The target was the TfoX N-terminal domain-containing protein from the Terrabacteria group.

Target sequence: MELQALRQHLEEAAEQAAPGVPLSFRAMFGGLAAYAYGQVFASLSDVGLALKLPAQAQAALLEEAGAKRLQYDPGSPPSKQYVVVPEGFLARPEALAPWVKASLEHVAGLPPKARRR

Starting antibody Fv, with the heavy (H:) and light (L:) chains each numbered sequentially: VH: QVQLVQSGAEVKKPGSSVKVSCKASGGTLRSYAISWVRQAPGQGLEWMGWILPFKGRTNYAQKFQGRVIITADESSNTAYMELNSLKSEDTAVYYCAKTRESDEDDGILPFPEGFDIWGQGTMVTVSS VL: DIVLTQTPLSLPVSLGDQASISCRSSQSFEDPVFDDLLHWYLQKPGQSPKLLIYKVSDRASGVPDRFSGSGSGTDFTLKISRVEAEDLGVYFCSQEDNGERATFGAGTKLELK

Predicted structure:
């Protein structure tokens, strides 16, 4: 799926999950990182849309068919924080929004980054 | 500790091509974005392009689009930069460099945080 | 393409002086997450460039605290609180436009008076 389409689906789900929360996007090599509350919460790439989630939400999402831990490089360990959502969720805001909400709530509770100004 | 060791100096004639190698040791090349940067004598630094070795994906500076080919070979842990149709203006030291691993999110996401390890440079002289 | 303009191009100093180098970008990188992809490198004669400061103000590993970076929007500054002989060389600012392309400033030569 094209990065622009992934971004659009994430923005639609985020508006449903947390209306009015500003998102920003930064380039990373091979994709985009999505930010809310000064924190990265999602990764958009050819691997798909991955959400940073608390441990219980990770376990729950991984039970869904097509979900997997983010592994950007197959030679590296899978992420302990990010889960790739099933592709079938992306065009369905009602399926995606609960997970985006969990991700946004998770990162809203993280401490500010030390170098932030 | 990662190190990048480049191939030796080359003297080339105008119109020919050069292929410079950049071998990683102390870590795997596939974990990093690898950039190529050149420096003409007495001049500044000029970025040429990068590669994501695990994907083979490249991005080139507009100036070099169509003349530069950046590749990587995982089996030899080596990146390559090939510059075609050489001119005297291409006389320069050519560096490979790897992107710094981000401290954010255990380094999972490949953010562009500058080039922290550089090869020793390869002098390419283009003269008739 | 983003153009980075460094001033001055040559900065003569005495050891122990404070030094300040400016980098101005043709476009703003500022966003609400704060992180500009603006970096500083030092190149000593006959050596490869060395990363000093990344993301405007973060010191790279092993870089002494006499080096500091600051700035936002289009204006960025590298400061050296007390110049030592090992600090002499050419300083480059650099940016990574959304991770797709990079550009460098022309360099500032820090040299003894």
């Amino acid at each position: 799926m094209e990065l622009q389409a992934l971004r659009q689906h994430l923005e639609e789900a985020a508006e449903q999950a947390a209306p009015g929360v500003p998102l920003s996007f930064r380039a990373m090599f091979g994709g985009l990182a999505a930010y809310a509350y000064g924190q990265v919460f999602a990764s958009l790439s050819d691997v798909g849309l991955a959400l940073k989630l608390p441990a219980q939400a990770q376990a729950a999402l991984l039970e869904e068919a097509g979900a997997k831990r983010l592994q950007y490089d197959p030679g590296s360990p899978p992420s302990k924080q990010y889960v790739v959502v099933p592709e079938g969720f992306l065009a369905r805001p009602e399926a995606l929004a609960p997970w985006v909400k969990a991700s946004l709530e998770h990162v809203a509770g993280l401490p500010p980054k030390a170098r932030r100004r | 500790q990662v190190q990048l060791v480049q191939s030796g100096a080359e003297v080339k004639k105008p119109g020919s091509s050069v292929k410079v190698s950049c071998k990683a040791s102390g870590g795997t090349l596939r974990s990093y974005a690898i950039s190529w940067v050149r420096q003409a004598p007495g001049q500044g630094l000029e970025w040429m392009g990068w590669i994501l070795p695990f994907k083979g994906r490249t991005n080139y500076a507009q100036k070099f689009q169509g003349r530069v080919i950046i590749t990587a070979d995982e089996s030899s842990n080596t990146a390559y930069m090939e510059l075609n149709s050489l001119k005297s203006e291409d006389t320069a030291v050519y560096y490979c460099a790897k992107t710094r691993e981000s401290d954010e999110d255990d380094g999972i996401l490949p953010f562009p945080e500058g080039f922290d390890i550089w090869g020793q440079g390869t002098m390419v002289t283009v003269s008739s | 393409d983003i153009v980075l303009t460094q001033t001055p191009l040559s900065l003569p100093v005495s050891l122990g002086d404070q030094a300040s180098i400016s980098c101005r970008s043709s476009q703003s990188f500022e966003d609400p997450v704060f992180d500009d992809l603006l970096h500083w490198y030092l190149q000593k004669p006959g050596q490869s460039p060395k990363l000093l400061i990344y993301k405007v103000s973060d010191r790279a590993s092993g870089v002494p605290d006499r080096f500091s970076g600051s700035g936002s929007g289009t204006d960025f500054t590298l400061k050296i609180s007390r110049v030592e002989a090992e600090d002499l060389g050419v300083y480059f600012c650099s940016q990574e436009d959304n991770g797709e392309r990079a550009t460098f400033g022309a360099g500032t030569k820090l040299e003894l008076k």

All structures and binding effects described here were computed, and none was measured.

The first variant, H:Pro110Trp + L:Asn98Trp, ranked worse than the starting design. In CDR-H3, H:Pro110 had made a backbone hydrogen bond with target Phe29 and rested against both Phe29 and Tyr72. Tryptophan kept the Phe29 interactions but lost Tyr72, suggesting that a compact ring suited this space better. In CDR-L3, the other tryptophan lay against target Arg26 instead of Ala27. The starting design remained the reference, the best so far.

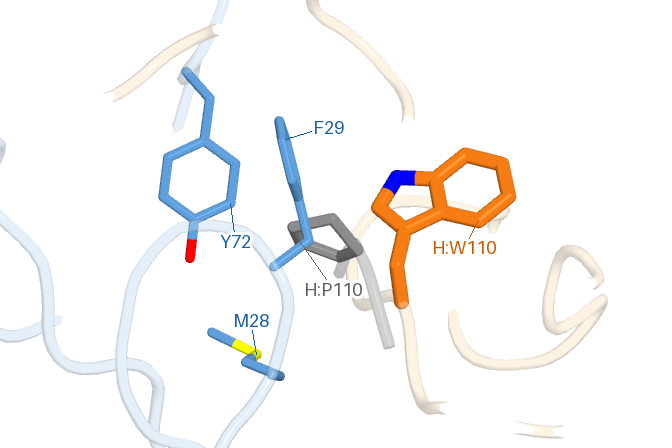
H:Pro110Trp is shown near Met28, Phe29 and Tyr72, with the old side chain gray, the new one orange and target residues blue. The close-ups each come from a single predicted structure, whose polar contacts are dashed; some don't hold up in repeat predictions, and the text doesn't count them.

With H:Glu104Asp + L:Asn98Asp, computed binding was essentially unchanged. H:Glu104 in CDR-H3 had only grazed target Tyr35 and Lys113, whereas the shorter aspartate formed a salt bridge with Arg26 and a hydrogen bond to Tyr35. L:Asp98 loosened the contact with Ala27. The new polar bonds may have barely repaid the cost of removing water from charged groups, and neither change was kept.

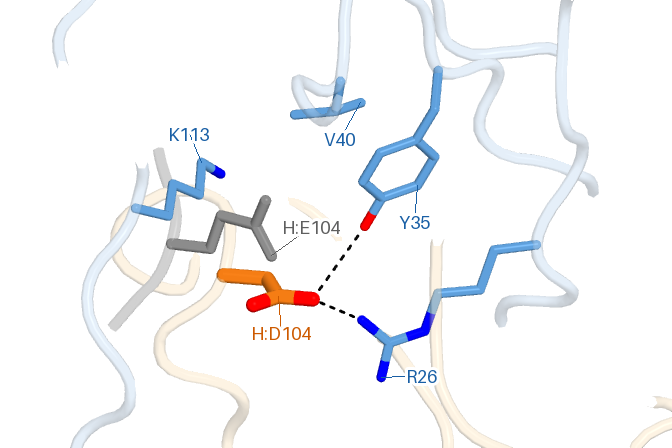
H:Glu104Asp is shown with target Arg26, Tyr35, Val40 and Lys113.

H:Leu52His + L:Asp31Glu + L:Gly99Tyr also ranked level with the reference. Histidine in CDR-H2 lay against target Phe29 as leucine had. The longer L:Glu31 in CDR-L1 reached a hydrogen bond with Ser24, while L:Tyr99 in CDR-L3 found no lasting partner. Elsewhere, H:Lys55 lost its salt bridge to target Asp46. Gains and losses apparently balanced, and the reference stood.

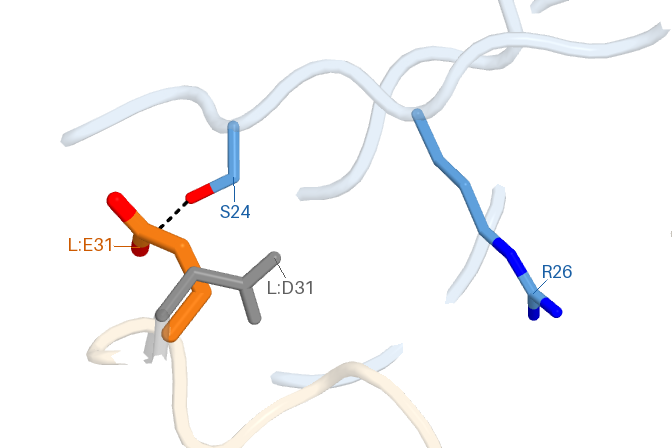
L:Asp31Glu is shown with target Ser24 and Arg26.

The variant H:Phe111Glu + L:Asp35Tyr was predicted to bind more weakly and was dropped. H:Phe111 in CDR-H3 had covered Met28 and Ala33 on the target's strands. Glutamate retained Met28 and gained a salt bridge to Arg26, but gave up Ala33. Neither residue at L:35 engaged the target steadily. A charge pair was probably poor compensation for removing an aromatic ring from a nonpolar patch.

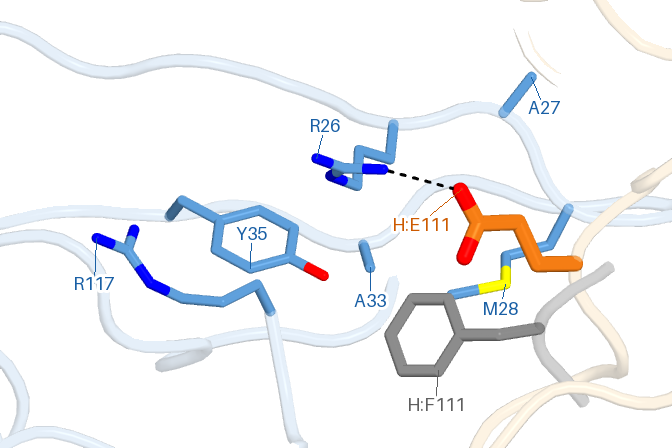
H:Phe111Glu is shown with target Arg26, Met28, Ala33 and Tyr35.

Computed binding went down with H:Trp50Thr + H:Leu109Phe + L:Phe34Val, so the reference was retained. Phenylalanine at H:109 extended the leucine's contact with target Met28 to Ala33, Val40, Ser43 and Tyr82. However, the small threonine lost the hold that H:Trp50 in CDR-H2 had on Phe29, and L:34 remained marginal. The antibody shifted, and H:Phe54 left Tyr72 and Asp73. Broader packing at one position did not offset the rest.

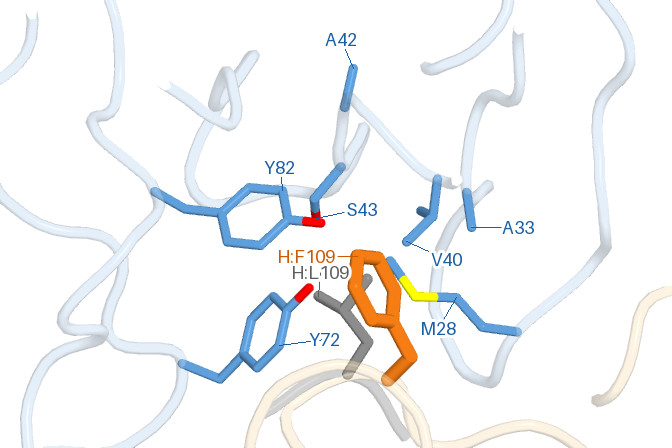
H:Leu109Phe is shown among target Met28, Ala33, Val40, Ser43 and Tyr82.

H:Ser31Arg + L:Phe29Tyr came out ahead in the prediction and became the reference. Neither position, in CDR-H1 and CDR-L1 respectively, touched the target steadily before or after. Elsewhere, L:Phe34 gained contact with target Phe25 and H:Phe54 lost Asp73. These contacts did not clearly explain the improvement.

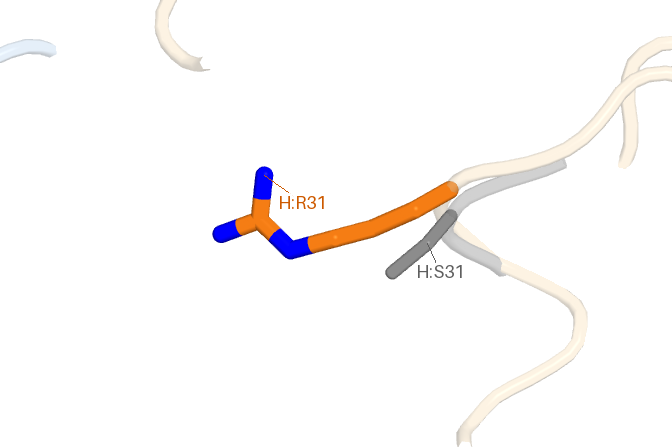
H:Ser31Arg is shown with the old binder laid onto the new pose and no target residue close enough to draw.

H:Phe54Tyr + H:Thr99Pro ranked better than this reference and replaced it. In CDR-H2, tyrosine spread along a target loop, touching Asp73 and Pro74 as well as the Tyr72 that phenylalanine had reached. Proline at the base of CDR-H3 kept the threonine's contact with Phe29 and may have stiffened the binder's loop. H:Glu104 also settled against Val40, and L:Glu100 against Met28 and Phe29. The contributions of the two changes could not be separated.

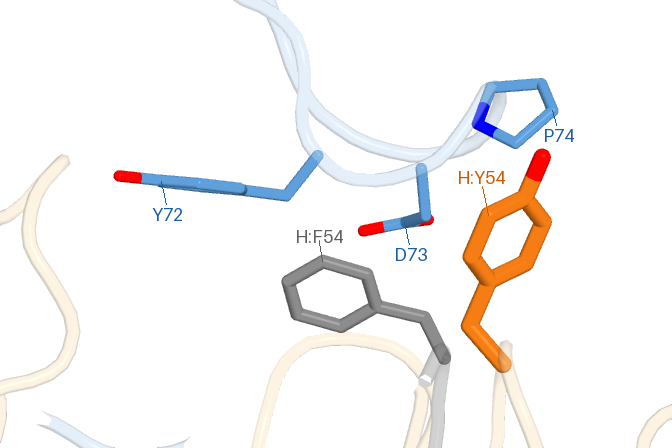
H:Phe54Tyr is shown with target Tyr72, Asp73 and Pro74, with the old binder laid onto the new pose.

The combination H:Asp105Gly + H:Ile108Arg + L:Asn98Asp fell behind in the prediction and was discarded. H:Asp105 had formed a salt bridge with target Lys52 and a hydrogen bond with Tyr82, both of which glycine lost. Arginine at H:108 abandoned the isoleucine's packing on Tyr82 for Ser79 and a hydrogen bond to the Pro77 backbone. L:Asp98 moved closer to Ala27. Removing the carboxylate beside Lys52 was a likely cost.

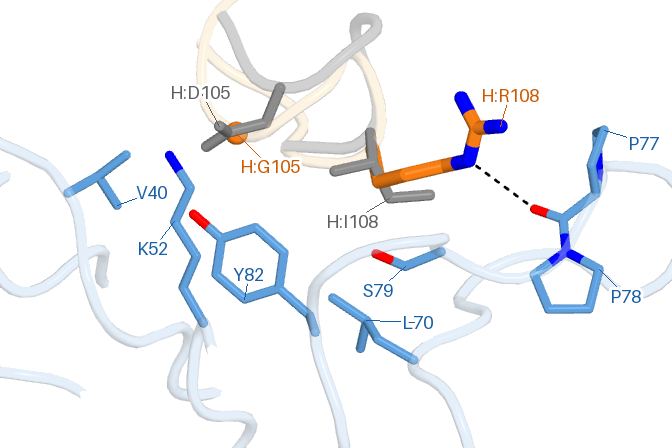
H:Ile108Arg and H:Asp105Gly are shown with target Lys52, Pro77, Ser79 and Tyr82.

H:Arg30Trp + H:Tyr54His left computed binding about where it was. Tryptophan in CDR-H1 gave up the arginine's salt bridge to target Asp73, and histidine only brushed Tyr72, where tyrosine had covered Tyr72 through Pro74. That these losses mattered so little suggested that this loop was a secondary part of the site. The reference did not change.

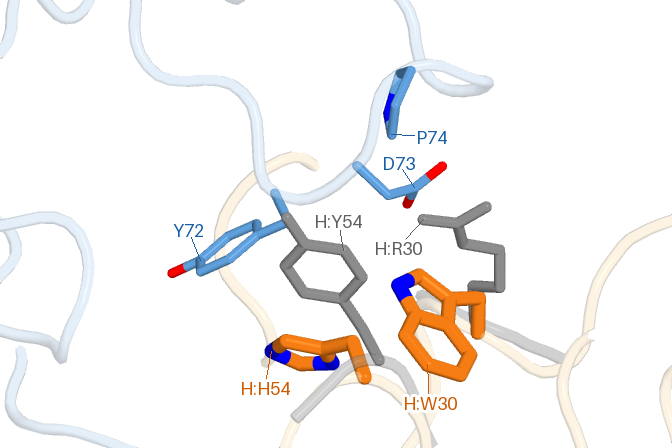
H:Tyr54His and H:Arg30Trp are shown with target Tyr72, Asp73 and Pro74.

H:Arg30Lys + H:Glu104Val + L:Phe34Leu ranked worse and was not carried forward. Lysine preserved the salt bridge with target Asp73. Valine, however, lost both the glutamate's packing on Val40 and its salt bridge to Lys113. In CDR-L1, leucine kept Ser24, Arg26 and Tyr35 but no longer reached Phe25. The smaller side chains at H:104 and L:34 may both have left surface uncovered.

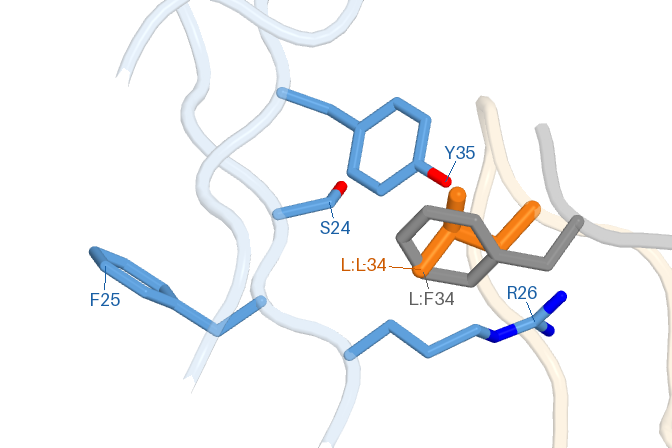
L:Phe34Leu is shown with target Ser24, Phe25, Arg26 and Tyr35.

The variant H:Tyr54Phe + H:Glu104Tyr + H:Ile108Leu was predicted to bind more tightly and became the reference. The restored H:Phe54 kept target Tyr72 and Asp73 but released Pro74. H:Tyr104 lay against Lys113 in place of the glutamate's salt bridge, and H:Leu108 reached Met28 as well as Tyr82. The pose shifted, and H:Asp106 took over the bonds to Lys52 and Tyr82 from H:Asp105 while also touching Val40. Leucine, which branches farther from the backbone than isoleucine, may have helped CDR-H3 settle differently, although no change was isolated.

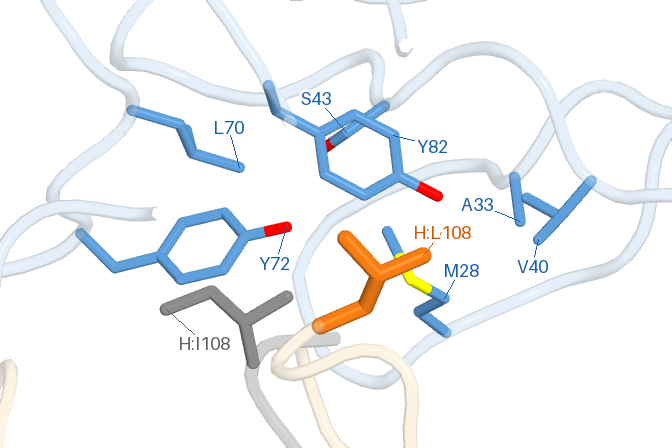
H:Ile108Leu is shown among target Met28, Val40, Ser43, Leu70 and Tyr82.

Computed binding dropped sharply with H:Leu108Ile + H:Leu109Pro, and the reference stayed. Isoleucine barely reached target Met28 and Tyr82, against which leucine had packed. Proline at H:109 kept Met28 and Tyr72 but lost Gly30. The bonds to Lys52 and Tyr82 passed back from H:Asp106 to H:Asp105. Both new residues restrict the backbone, and they plausibly disfavored the loop's new arrangement.

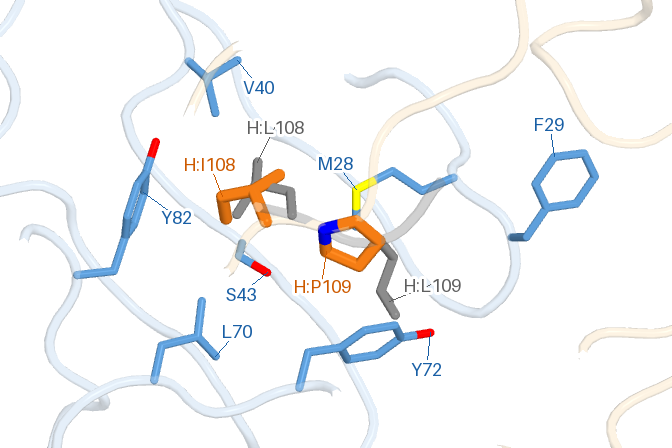
H:Leu108Ile and H:Leu109Pro are shown with target Met28, Phe29, Tyr72 and Tyr82.

H:Leu108Ile + H:Phe111Tyr + L:Glu100Asp ranked far worse and was set aside. Here isoleucine touched target Met28, Ala33 and Val40 but left Tyr82. H:Tyr111 hydrogen-bonded to Arg26 and withdrew from Met28 and Ala33, so that, as with glutamate earlier, a polar bond came at the expense of nonpolar packing. L:Asp100 in CDR-L3 firmed up faint contacts with Ala27 and Phe29, but H:Asp106 left Lys52 and Tyr82 for Ser79 and the Lys80 backbone.

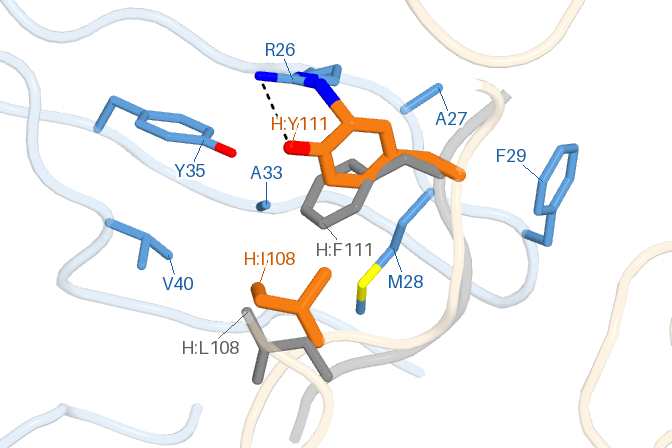
H:Leu108Ile and H:Phe111Tyr are shown with target Arg26, Met28, Ala33 and Val40.

H:Leu52Phe + H:Pro99Trp came out far behind in the prediction and was not adopted. Both aromatic rings still touched target Phe29, as their smaller predecessors had. Yet the antibody moved, H:Lys55 lost a hydrogen bond to the Tyr72 backbone, and H:Asp106 ceded Lys52 to H:Asp105. The enlarged side chains probably crowded the pocket around Phe29.

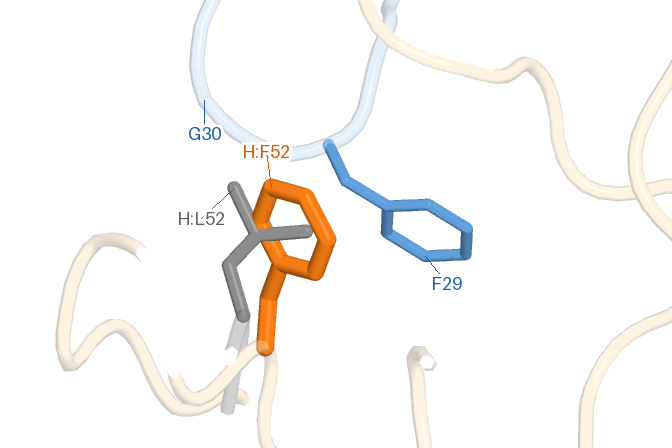
H:Leu52Phe is shown with target Phe29 and Gly30.

For H:Asp103Trp + H:Asp106Thr, weaker binding was predicted, and the reference held. H:Asp103 in CDR-H3 had only skimmed target Arg115 and Arg116, and tryptophan found no steady contact. Neutral threonine at H:106 lost the salt bridge with Lys52, the hydrogen bonds to Gln81 and Tyr82, and the packing on Val40. As with H:Asp105Gly, the result suggested that Lys52 needed an acidic partner.

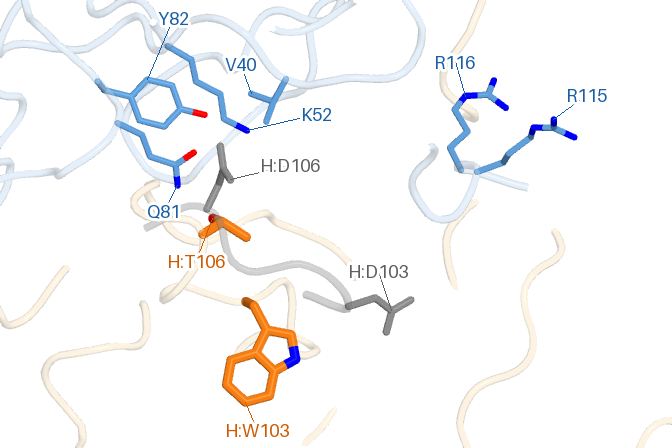
H:Asp106Thr and H:Asp103Trp are shown with target Val40, Lys52, Gln81, Tyr82, Arg115 and Arg116.

Computed binding went down steeply with H:Pro110Trp + H:Pro112Met, which was not kept. This time tryptophan lost the backbone hydrogen bond to target Phe29. Methionine touched only Phe29, whereas H:Pro112 had also lain along Ala27 and Met28. The pose shifted, and new bonds from L:Asp31 to Arg26 and Tyr35 did not make up for the losses, which included the H:Asp106 salt bridge. The prolines probably held CDR-H3 in a shape that matched the target.

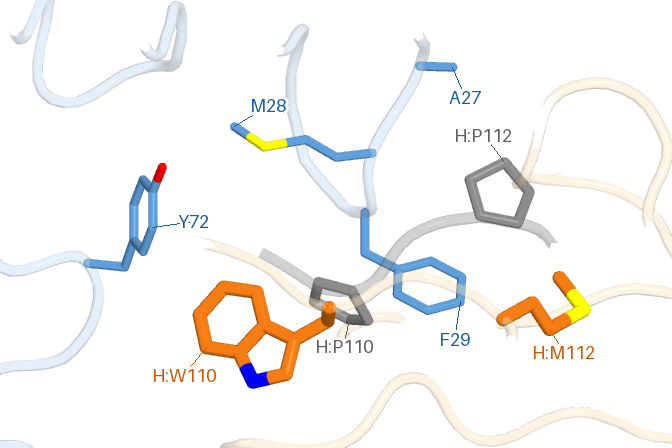
H:Pro110Trp and H:Pro112Met are shown with target Ala27, Met28, Phe29 and Tyr72.

H:Trp50Asp + H:Tyr104His + H:Leu109Trp was predicted to bind much more weakly and was discarded. Aspartate lost the tryptophan's contact with target Phe29, and histidine lost the tyrosine's contact with Lys113. H:Trp109 kept the leucine's partners and added packing and a hydrogen bond at Phe29, but the pose moved and H:Asp106 again surrendered Lys52. As in the earlier H:Trp50Thr variant, a larger ring at H:109 did not rescue a design lacking H:Trp50.

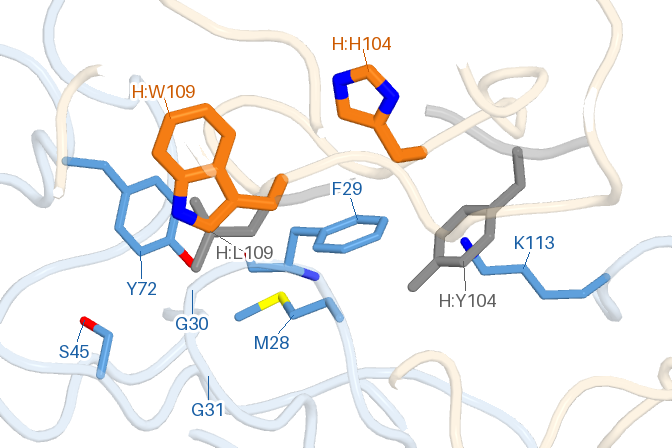
H:Leu109Trp and H:Tyr104His are shown with target Met28, Phe29, Gly30, Tyr72 and Lys113.

The best design overall carried H:Ser31Arg + H:Thr99Pro + H:Glu104Tyr + H:Ile108Leu + L:Phe29Tyr, with H:54 back at its original phenylalanine. It ranked far better than the start, and its interface was predicted with confidence. In this model H:Arg31, initially without a partner, hydrogen-bonded to target Ser76.

Final sequence: VH: QVQLVQSGAEVKKPGSSVKVSCKASGGTLRRYAISWVRQAPGQGLEWMGWILPFKGRTNYAQKFQGRVIITADESSNTAYMELNSLKSEDTAVYYCAKPRESDYDDGLLPFPEGFDIWGQGTMVTVSS VL: DIVLTQTPLSLPVSLGDQASISCRSSQSYEDPVFDDLLHWYLQKPGQSPKLLIYKVSDRASGVPDRFSGSGSGTDFTLKISRVEAEDLGVYFCSQEDNGERATFGAGTKLELK

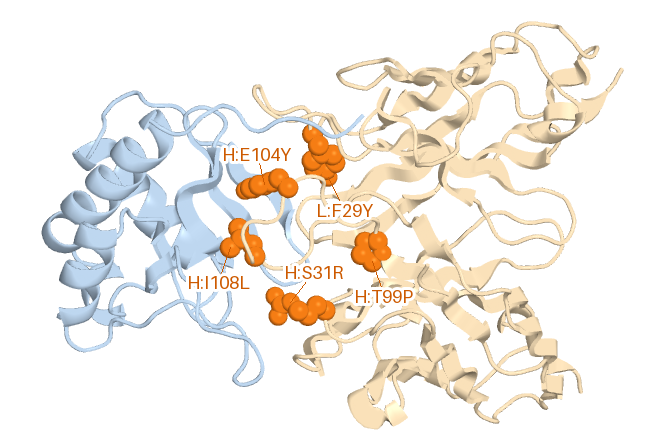
The final complex is shown with the target pale blue, the binder pale orange and side chains that differ from the start as orange spheres.

The predictions favored a binder that enclosed target Phe29 and covered the nonpolar surface around Met28. Around Phe29, they favored a large aromatic at H:Trp50 and compact residues at H:Ala33, H:Leu52 and H:Pro99, with H:Pro110 and H:Pro112 following the target backbone. Over Met28, they favored H:Leu108, H:Leu109 and the purely hydrophobic ring of H:Phe111. Target Lys52 and Tyr82 were best served by an aspartate, at H:106 in the best design. At the edges, H:Tyr104 against Lys113 and L:Phe34 against Ser24 and Tyr35 added coverage, while the contacts of H:Arg30 and H:Phe54 with the Tyr72 loop appeared more forgiving.

The predictions disfavored variants that shrank H:Trp50, put bulky residues in place of the CDR-H3 prolines, made H:111 polar, returned H:108 to isoleucine or removed the acid facing Lys52. New polar bonds to target Arg26 never accompanied a variant that ranked better when tested, although H:Glu113 formed a salt bridge with it in the final model. Because every variant combined changes, these preferences remained inferences from recurring patterns.